Researcher: The target is a DUF1569 domain-containing protein from Bacteroidota.

Target sequence: MKKTLFNKATADNVIERVNKLQPGNKPRWGTMTATEMLLHSNLCNEEIFQPIMPVRKTRFKQYLLRMIALYMAPNFKKGIKGDPGKETVGKIAAEGFEQQKLKFIELIRRFPEQEGDLTLPHIAFGNISKEQWGIAAYKHMNHHLRQFGV

Starting minibinder: SDENGYTRSMDAEIIEYLEKLAKKAEVASPAEKARLAKMGKALLKNMKEGVELTEEEEEELEELEKMADEDPAAVFRYFAKSLQ

The predicted pose of the binder on its target:
């Protein structure tokens, strides 16, 4: 069964892991600080809950990437580039750590309690379902938690 | 540079994954080959059901369906090339 942030036990596990994070933890790859990673994650997760109109039909390439990335490949590769619109290196100081961690936890807790549909198109996968958003968001958070060894 | 660097990084990762599956299928035991064929057929089915195909794409996927049990590596190689 694929892990999804809509499963409460999965969301609780992510929260448990982020509670082990310290501002001074070093990334195992890339150049973000722990605080920058939290801000990045929060920007991404906040956007998922916005009531946005779906875009045009999903293209062949986006659908292929979706099927493989969500259902066949186990993890995102180390060093994979993220959305440039969510770049946070140099944009927050360590003093913001606790605030961003609390926001991260709030957003993760919202997934299992989200009653409405999620209509945001995924930049790589196109128009994906709420269930697929839960899988994609888990894989994304797991990637960054692994990045910081938690 | 393109509009979305995110999809290029994802493309490369998925190409590598598909190429590994193709190589695995080329040397697979009969049991492993059957498992990989099932994966390839599931992927073909999902693509046909989930996206509006061009006439050329439709013909290509139909040909792959006919050979998927015999040559699952061809299915994975096709999709790897489609991302290039």
């Amino acid at each position: 069964m694929k892990k999804t942030l809509f499963n409460k036990a999965t969301a609780d596990n992510v929260i448990e892991r982020v509670n082990k994070l310290q501002p001074g933890n070093k990334p195992r790859w890339g150049t973000m600080t722990a605080t920058e990673m939290l801000l990045h994650s929060n920007l991404c997760n906040e956007e998922i809950f916005q009531p946005i109109m779906p875009v045009r039909k999903t293209r062949f390439k986006q659908y292929l990437l979706r099927m493989i990335a969500l259902y066949m490949a186990p993890n995102f590769k180390k060093g994979i580039k993220g959305d440039p619109g969510k770049e946070t290196v140099g944009k927050i100081a360590a003093e913001g750590f606790e605030q961003q961690k609390l926001k991260f936890i709030e957003l993760i807790r919202r997934f299992p309690e989200q009653e409405g549909d999620l209509t945001l198109p995924h930049i790589a996968f196109g128009n994906i379902s709420k269930e697929q958003w839960g899988i994609a968001a888990y894989k994304h958070m797991n990637h960054h938690l692994r990045q910081f060894g938690v | 540079s393109d509009e979305n660097g995110y999809t290029r990084s994802m493309d490369a990762e998925i190409i590598e994954y598909l190429e590994k599956l193709a190589k695995k299928a080329e040397v697979a035991s009969p049991a492993e080959k059957a498992r990989l064929a099932k994966m390839g057929k599931a992927l073909l089915k999902n693509m046909k059901e989930g996206v509006e195909l061009t006439e050329e794409e439709e013909e290509e996927l139909e040909e792959l369906e006919k050979m998927a049990d015999e040559d699952p590596a061809a299915v994975f190689r096709y999709f790897a090339k489609s991302l290039q």

Modeller: Every structure and outcome here is a computed prediction, not a measurement.

Researcher: The first step is M47W. Binder Met47, in helix 2, rests against target Phe60, Tyr63 and Leu64. Is this change likely to compromise the binder's hold?

Modeller: Yes, the predicted hold is far weaker. The binder no longer settles into a reliable position, perhaps because rigid, bulky tryptophan cannot fit where flexible methionine does. The starting sequence remains the working design.

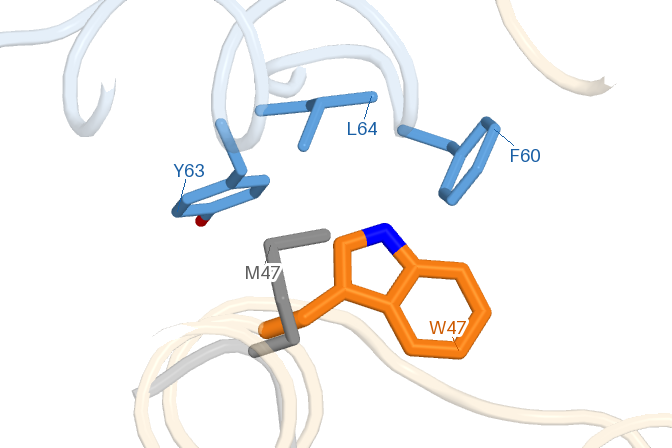
M47W beside target Phe60, Tyr63 and Leu64, with the old side chain gray, the new one orange and target residues blue. In every panel, a dashed line is a polar contact in that particular model; the text follows the consensus of the predictions, so the two can differ.

Researcher: Binder Glu57, in helix 3, touches target Phe60. With E57Q, would the binder hold on more firmly?

Modeller: Yes, more firmly in the prediction, and E57Q joins the working design. Glutamine keeps the same contact. A neutral amide may sit more comfortably beside that aromatic ring than a negative charge.

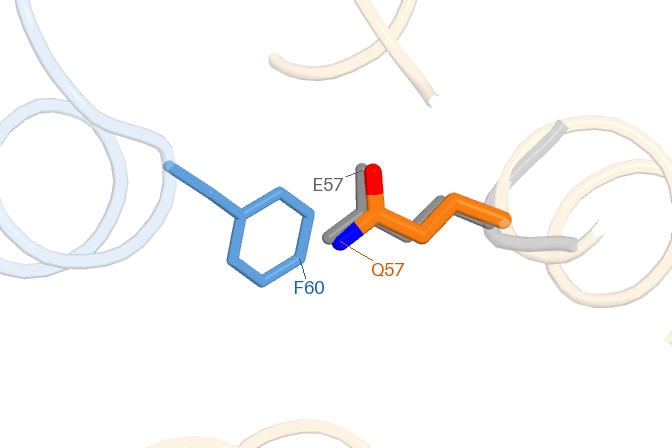
E57Q beside target Phe60.

Researcher: Binder Tyr6, in helix 1, meets target Lys81 and Gly82, while binder Leu83, in helix 4, meets target Lys61, Leu64 and Leu65. Tell me plainly whether Y6W/L83K helps or harms.

Modeller: It harms predicted binding and is dropped. The tryptophan also reaches target Ile80, Asp83, Ile123 and Ala124, but the new lysine only grazes target Lys61, and binder Met10 loses target Phe76 and Phe125. A positive charge beside leucines and another lysine may be the cost, though neither change is isolated.

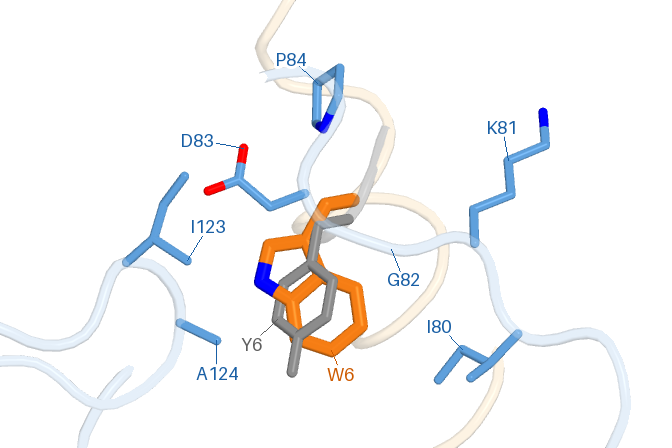
Y6W beside target Ile80 through Pro84, Ile123 and Ala124.

Researcher: K48M/L83S replaces that same leucine, plus binder Lys48 in helix 2, which has no consistent target partner. Would the hold suffer?

Modeller: Yes, severely, by the prediction, so the pair is not kept. No dependable bound arrangement emerges. Small, polar serine probably cannot cover target Leu64 and Leu65, although K48M may contribute.

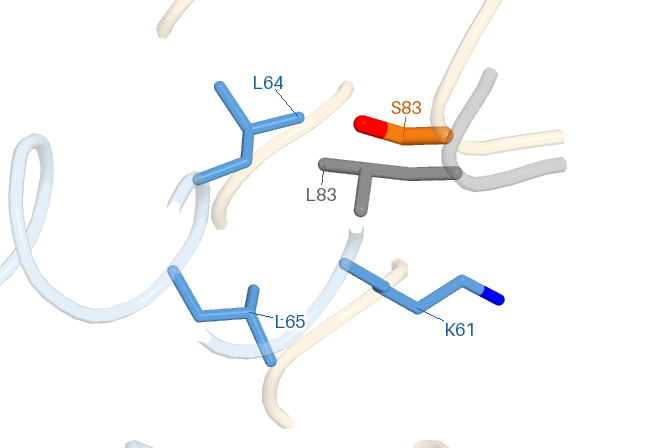
L83S beside target Lys61, Leu64 and Leu65.

Researcher: Binder Glu13, in helix 1, lies against target Phe76 and Lys77 and hydrogen-bonds to the latter's backbone. Binder Gln57 touches target Phe60. Would E13L/Q57S give a firmer grip?

Modeller: No, the modelled grip is much looser, and the working design stands. The placement is too uncertain to read contacts from. Leucine's side chain cannot hydrogen-bond and serine has less reach than glutamine, but which matters is unclear.

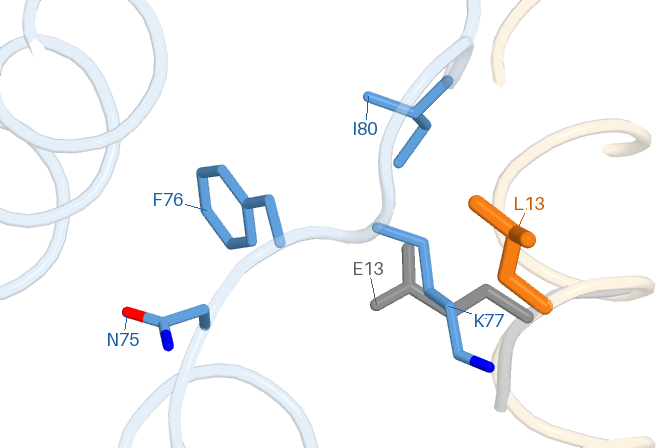
E13L beside target Asn75, Phe76, Lys77 and Ile80.

Researcher: Binder Leu53, in the loop after helix 2, leans on target Phe60. Does L53M help or harm?

Modeller: Neither, really: predicted binding is about the same, and leucine stays. Methionine touches the same ring, so one hydrophobic side chain seems to substitute for another in this setting.

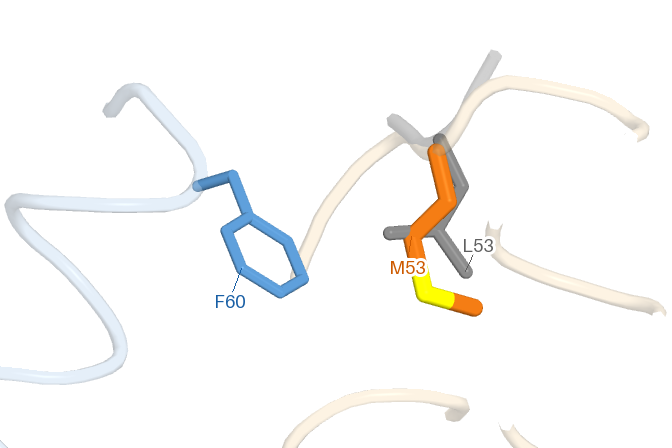
L53M beside target Phe60.

Researcher: Binder Ile14, in helix 1, sits against target Leu65, Ile68 and Ala69. Is I14G likely to compromise the hold?

Modeller: Unlikely; the hold is predicted to tighten greatly, and I14G is carried forward. Glycine only brushes target Leu65 and Ile68. Binder Glu3 gains target Ile123, binder Met10 loses target Leu65 and Phe76, and binder Lys20 no longer sits near the like charge of target Lys77. Removing bulk may let the helix settle better against the target, despite glycine's usual cost to helix stability.

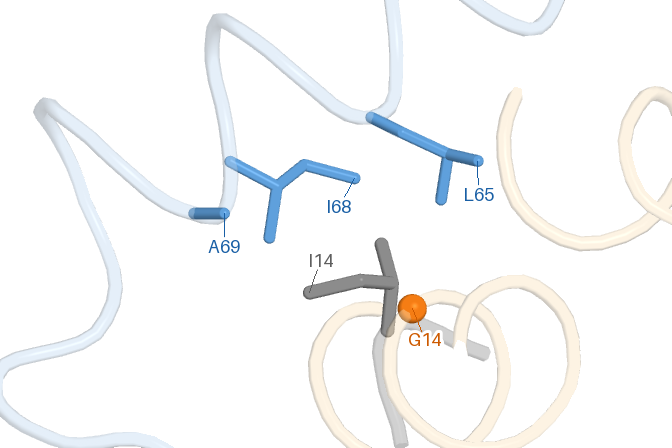
I14G beside target Leu65, Ile68 and Ala69.

Researcher: Binder Glu13 now touches target Lys77 and Ile80, keeping its hydrogen bond, while binder Leu61, in helix 3, has no lasting target contact. With E13G/L61F, would the binder hold more firmly?

Modeller: Yes, the computed hold is firmer, and both enter the working design. The glycine hardly reaches target Lys77, while the new phenylalanine meets target Phe60. Aromatic packing could explain the gain, as could extra room along helix 1; the two cannot be separated.

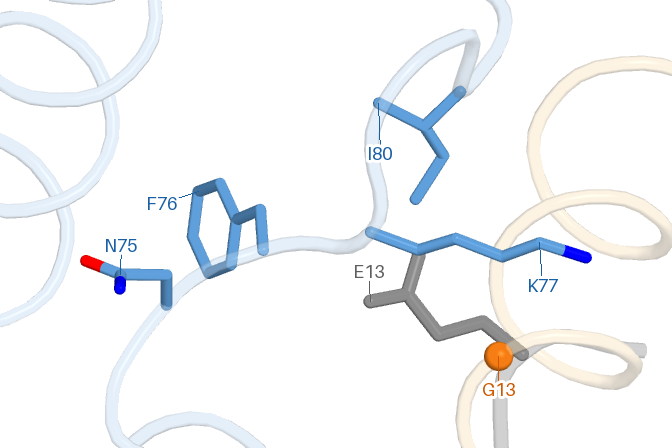
E13G beside target Asn75, Phe76, Lys77 and Ile80.

Researcher: Binder Asp11, in helix 1, forms a salt bridge with target Lys61, and binder Phe61 contacts target Phe60. Plainly, does D11A/F61S help or harm?

Modeller: It greatly harms predicted binding and is set aside. Alanine just skims target Leu65, serine finds no regular partner, and binder Phe79 also loses target Phe60. Losing both the charge pair and the aromatic packing probably outweighs the contacts gained elsewhere.

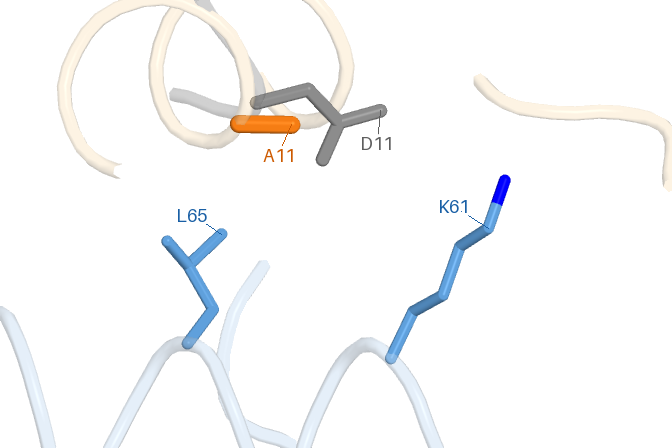
D11A beside target Lys61 and Leu65.

Researcher: Would D11M alone, replacing that salt-bridging aspartate, weaken the hold?

Modeller: Yes, the modelled hold weakens, so aspartate stays. Methionine lies against target Lys61 but cannot pair with its charge. Other contacts shift too, with binder Leu83 losing target Leu65. This suggests that nonpolar packing is a poor substitute for the salt bridge.

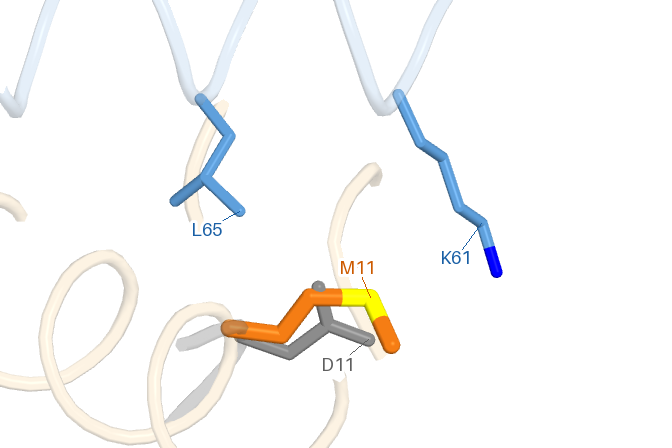
D11M beside target Lys61 and Leu65.

Researcher: Binder Gly14 lightly touches target Leu65 and Ile68, and binder Gln57 meets target Phe60. Would G14M/Q57W make the grip firmer?

Modeller: No, it is predicted to be far less firm, and neither is kept. Methionine contacts target Leu65, Ile68, Ala69 and Ala73. Tryptophan touches target Phe60, but binder Leu53 and Phe79 both lose that ring. Bulk at binder position 14 may prop helix 1 away, consistent with I14G, and tryptophan may crowd its neighbours.

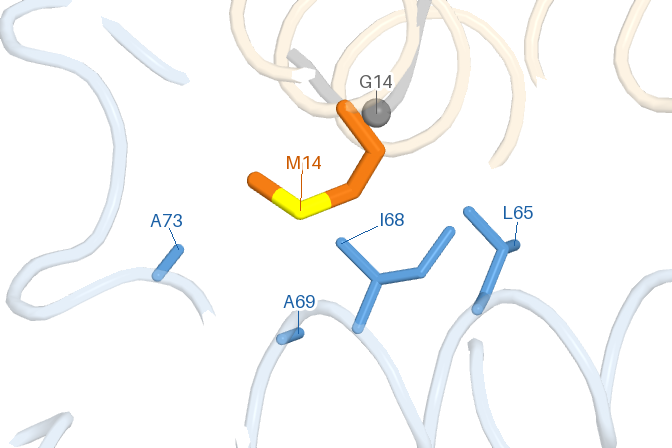
G14M beside target Leu65, Ile68, Ala69 and Ala73.

Researcher: In helix 2, binder Leu43 contacts target Leu64, Met67 and Met72, and binder Gly50 grazes target Tyr63. Is L43M/G50A a help or a harm?

Modeller: Neither, in the prediction, so the working design is unchanged. Methionine keeps target Met67 and Met72 but loses Leu64, while alanine rests on target Tyr63. Elsewhere, binder Met39 and Met47 gain contacts and binder Leu53 loses target Phe60. The gains and losses may simply cancel.

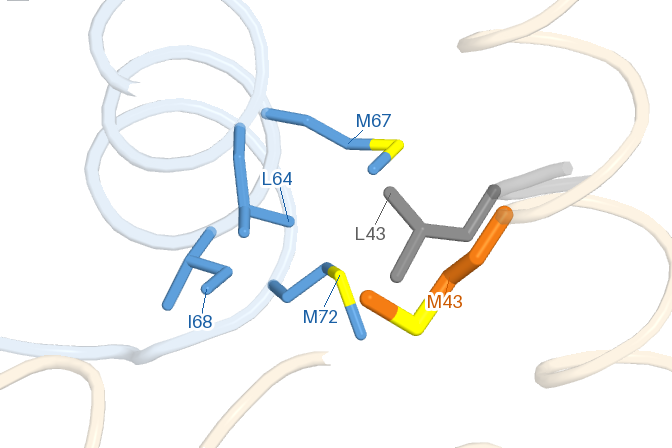
L43M beside target Leu64, Met67, Ile68 and Met72.

Researcher: Binder Tyr6 now spans target Lys81 through Pro84 and Ile123, and binder Phe61 touches target Phe60. Is Y6V/F61W likely to loosen the hold?

Modeller: Yes, a looser hold is expected, and the pair is dropped. Valine retains only target Gly82 and Ile123. Tryptophan still meets target Phe60, but binder Leu53 and Phe79 no longer do. Thinner coverage of the target loop, crowding around the ring, or both could be responsible.

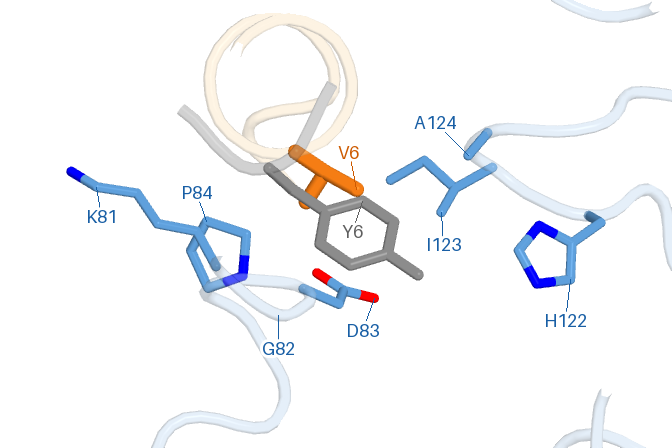
Y6V beside target Lys81 through Pro84 and His122 through Ala124.

Researcher: Binder Leu53 still leans on target Phe60. Would L53M make the present working design hold more firmly?

Modeller: No, less firmly by the prediction, so leucine remains. This time methionine makes no sustained target contact. The change is neutral in the earlier setting, so its surroundings seem to matter: with binder Phe61 now on the same ring, a flexible methionine may be more easily displaced.

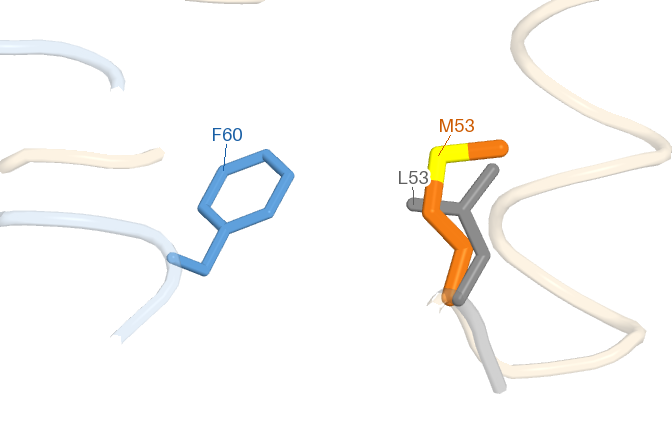
L53M beside target Phe60.

Researcher: D11E lengthens the binder side chain that pairs with target Lys61. Tell me whether it helps or harms.

Modeller: It harms computed binding and is not adopted. Glutamate has the same charge but loses the salt bridge, making only glancing contact with target Lys61 and Leu65. Binder Gln84 gains a backbone hydrogen bond with that lysine, apparently without compensating. The charge pair seems to depend on aspartate's shorter reach.

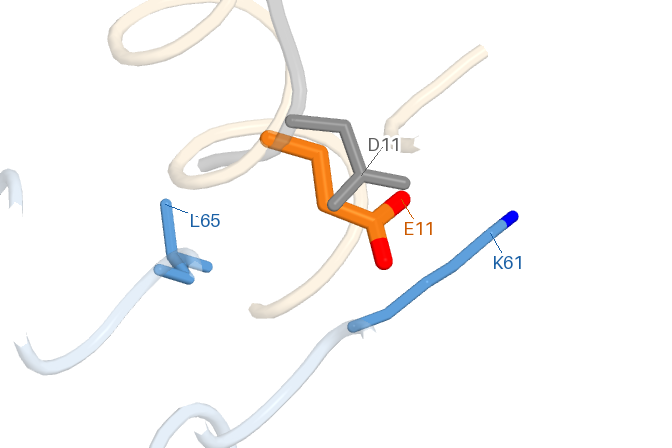
D11E beside target Lys61 and Leu65.

Researcher: Binder Tyr17, in helix 1, lies against target Ile68, Met72 and Ala73 and hydrogen-bonds to the Met72 backbone. Would Y17I compromise the hold?

Modeller: Yes, the predicted hold is weaker, and tyrosine stays. Isoleucine keeps target Ile68 and Ala73 but loses both interactions with Met72, probably because it lacks the ring's reach and the hydroxyl.

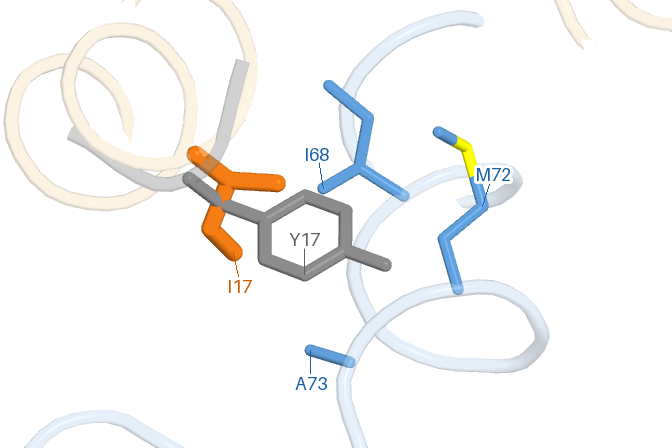
Y17I beside target Ile68, Met72 and Ala73.

Researcher: Which design ranks highest overall?

Modeller: The one carrying E13G/I14G/E57Q/L61F. Its predicted binding is far better than the start's, and its interface is modelled with confidence.

Final sequence: SDENGYTRSMDAGGIEYLEKLAKKAEVASPAEKARLAKMGKALLKNMKEGVELTEEQEEEFEELEKMADEDPAAVFRYFAKSLQ

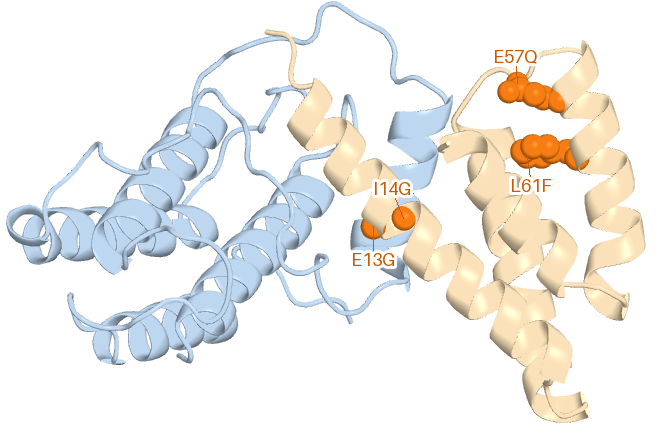
The whole final complex, with the target pale blue, the binder pale orange and the side chains that differ from the start as orange spheres.

Researcher: What does this target want from a binder?

Modeller: The predictions favor a closely fitted, mostly hydrophobic surface around target Phe60, Tyr63 and Leu64, supplied by binder Met47, Val51, Leu53, Phe61, Phe79 and Leu83, with neutral Gln57 preferred to glutamate. Val51 and Phe79 are supported by contacts alone, and Phe61 and Leu83 are varied only in paired changes.

Along binder helix 1, they favor aspartate at 11 for target Lys61, tyrosine at 17 for target Met72, and probably an aromatic ring at 6 for the target loop around Gly82. Between these, binder position 14 does best with glycine, and glycine at 13 is compatible with a gain when paired with L61F.

They disfavor tryptophan at binder position 47, bulk at 14, and even the conservative glutamate at 11. Less certainly, since the changes come in pairs, they also argue against a polar or charged residue at 83 and against tryptophan at 57 or 61, where it may push other binder side chains off target Phe60.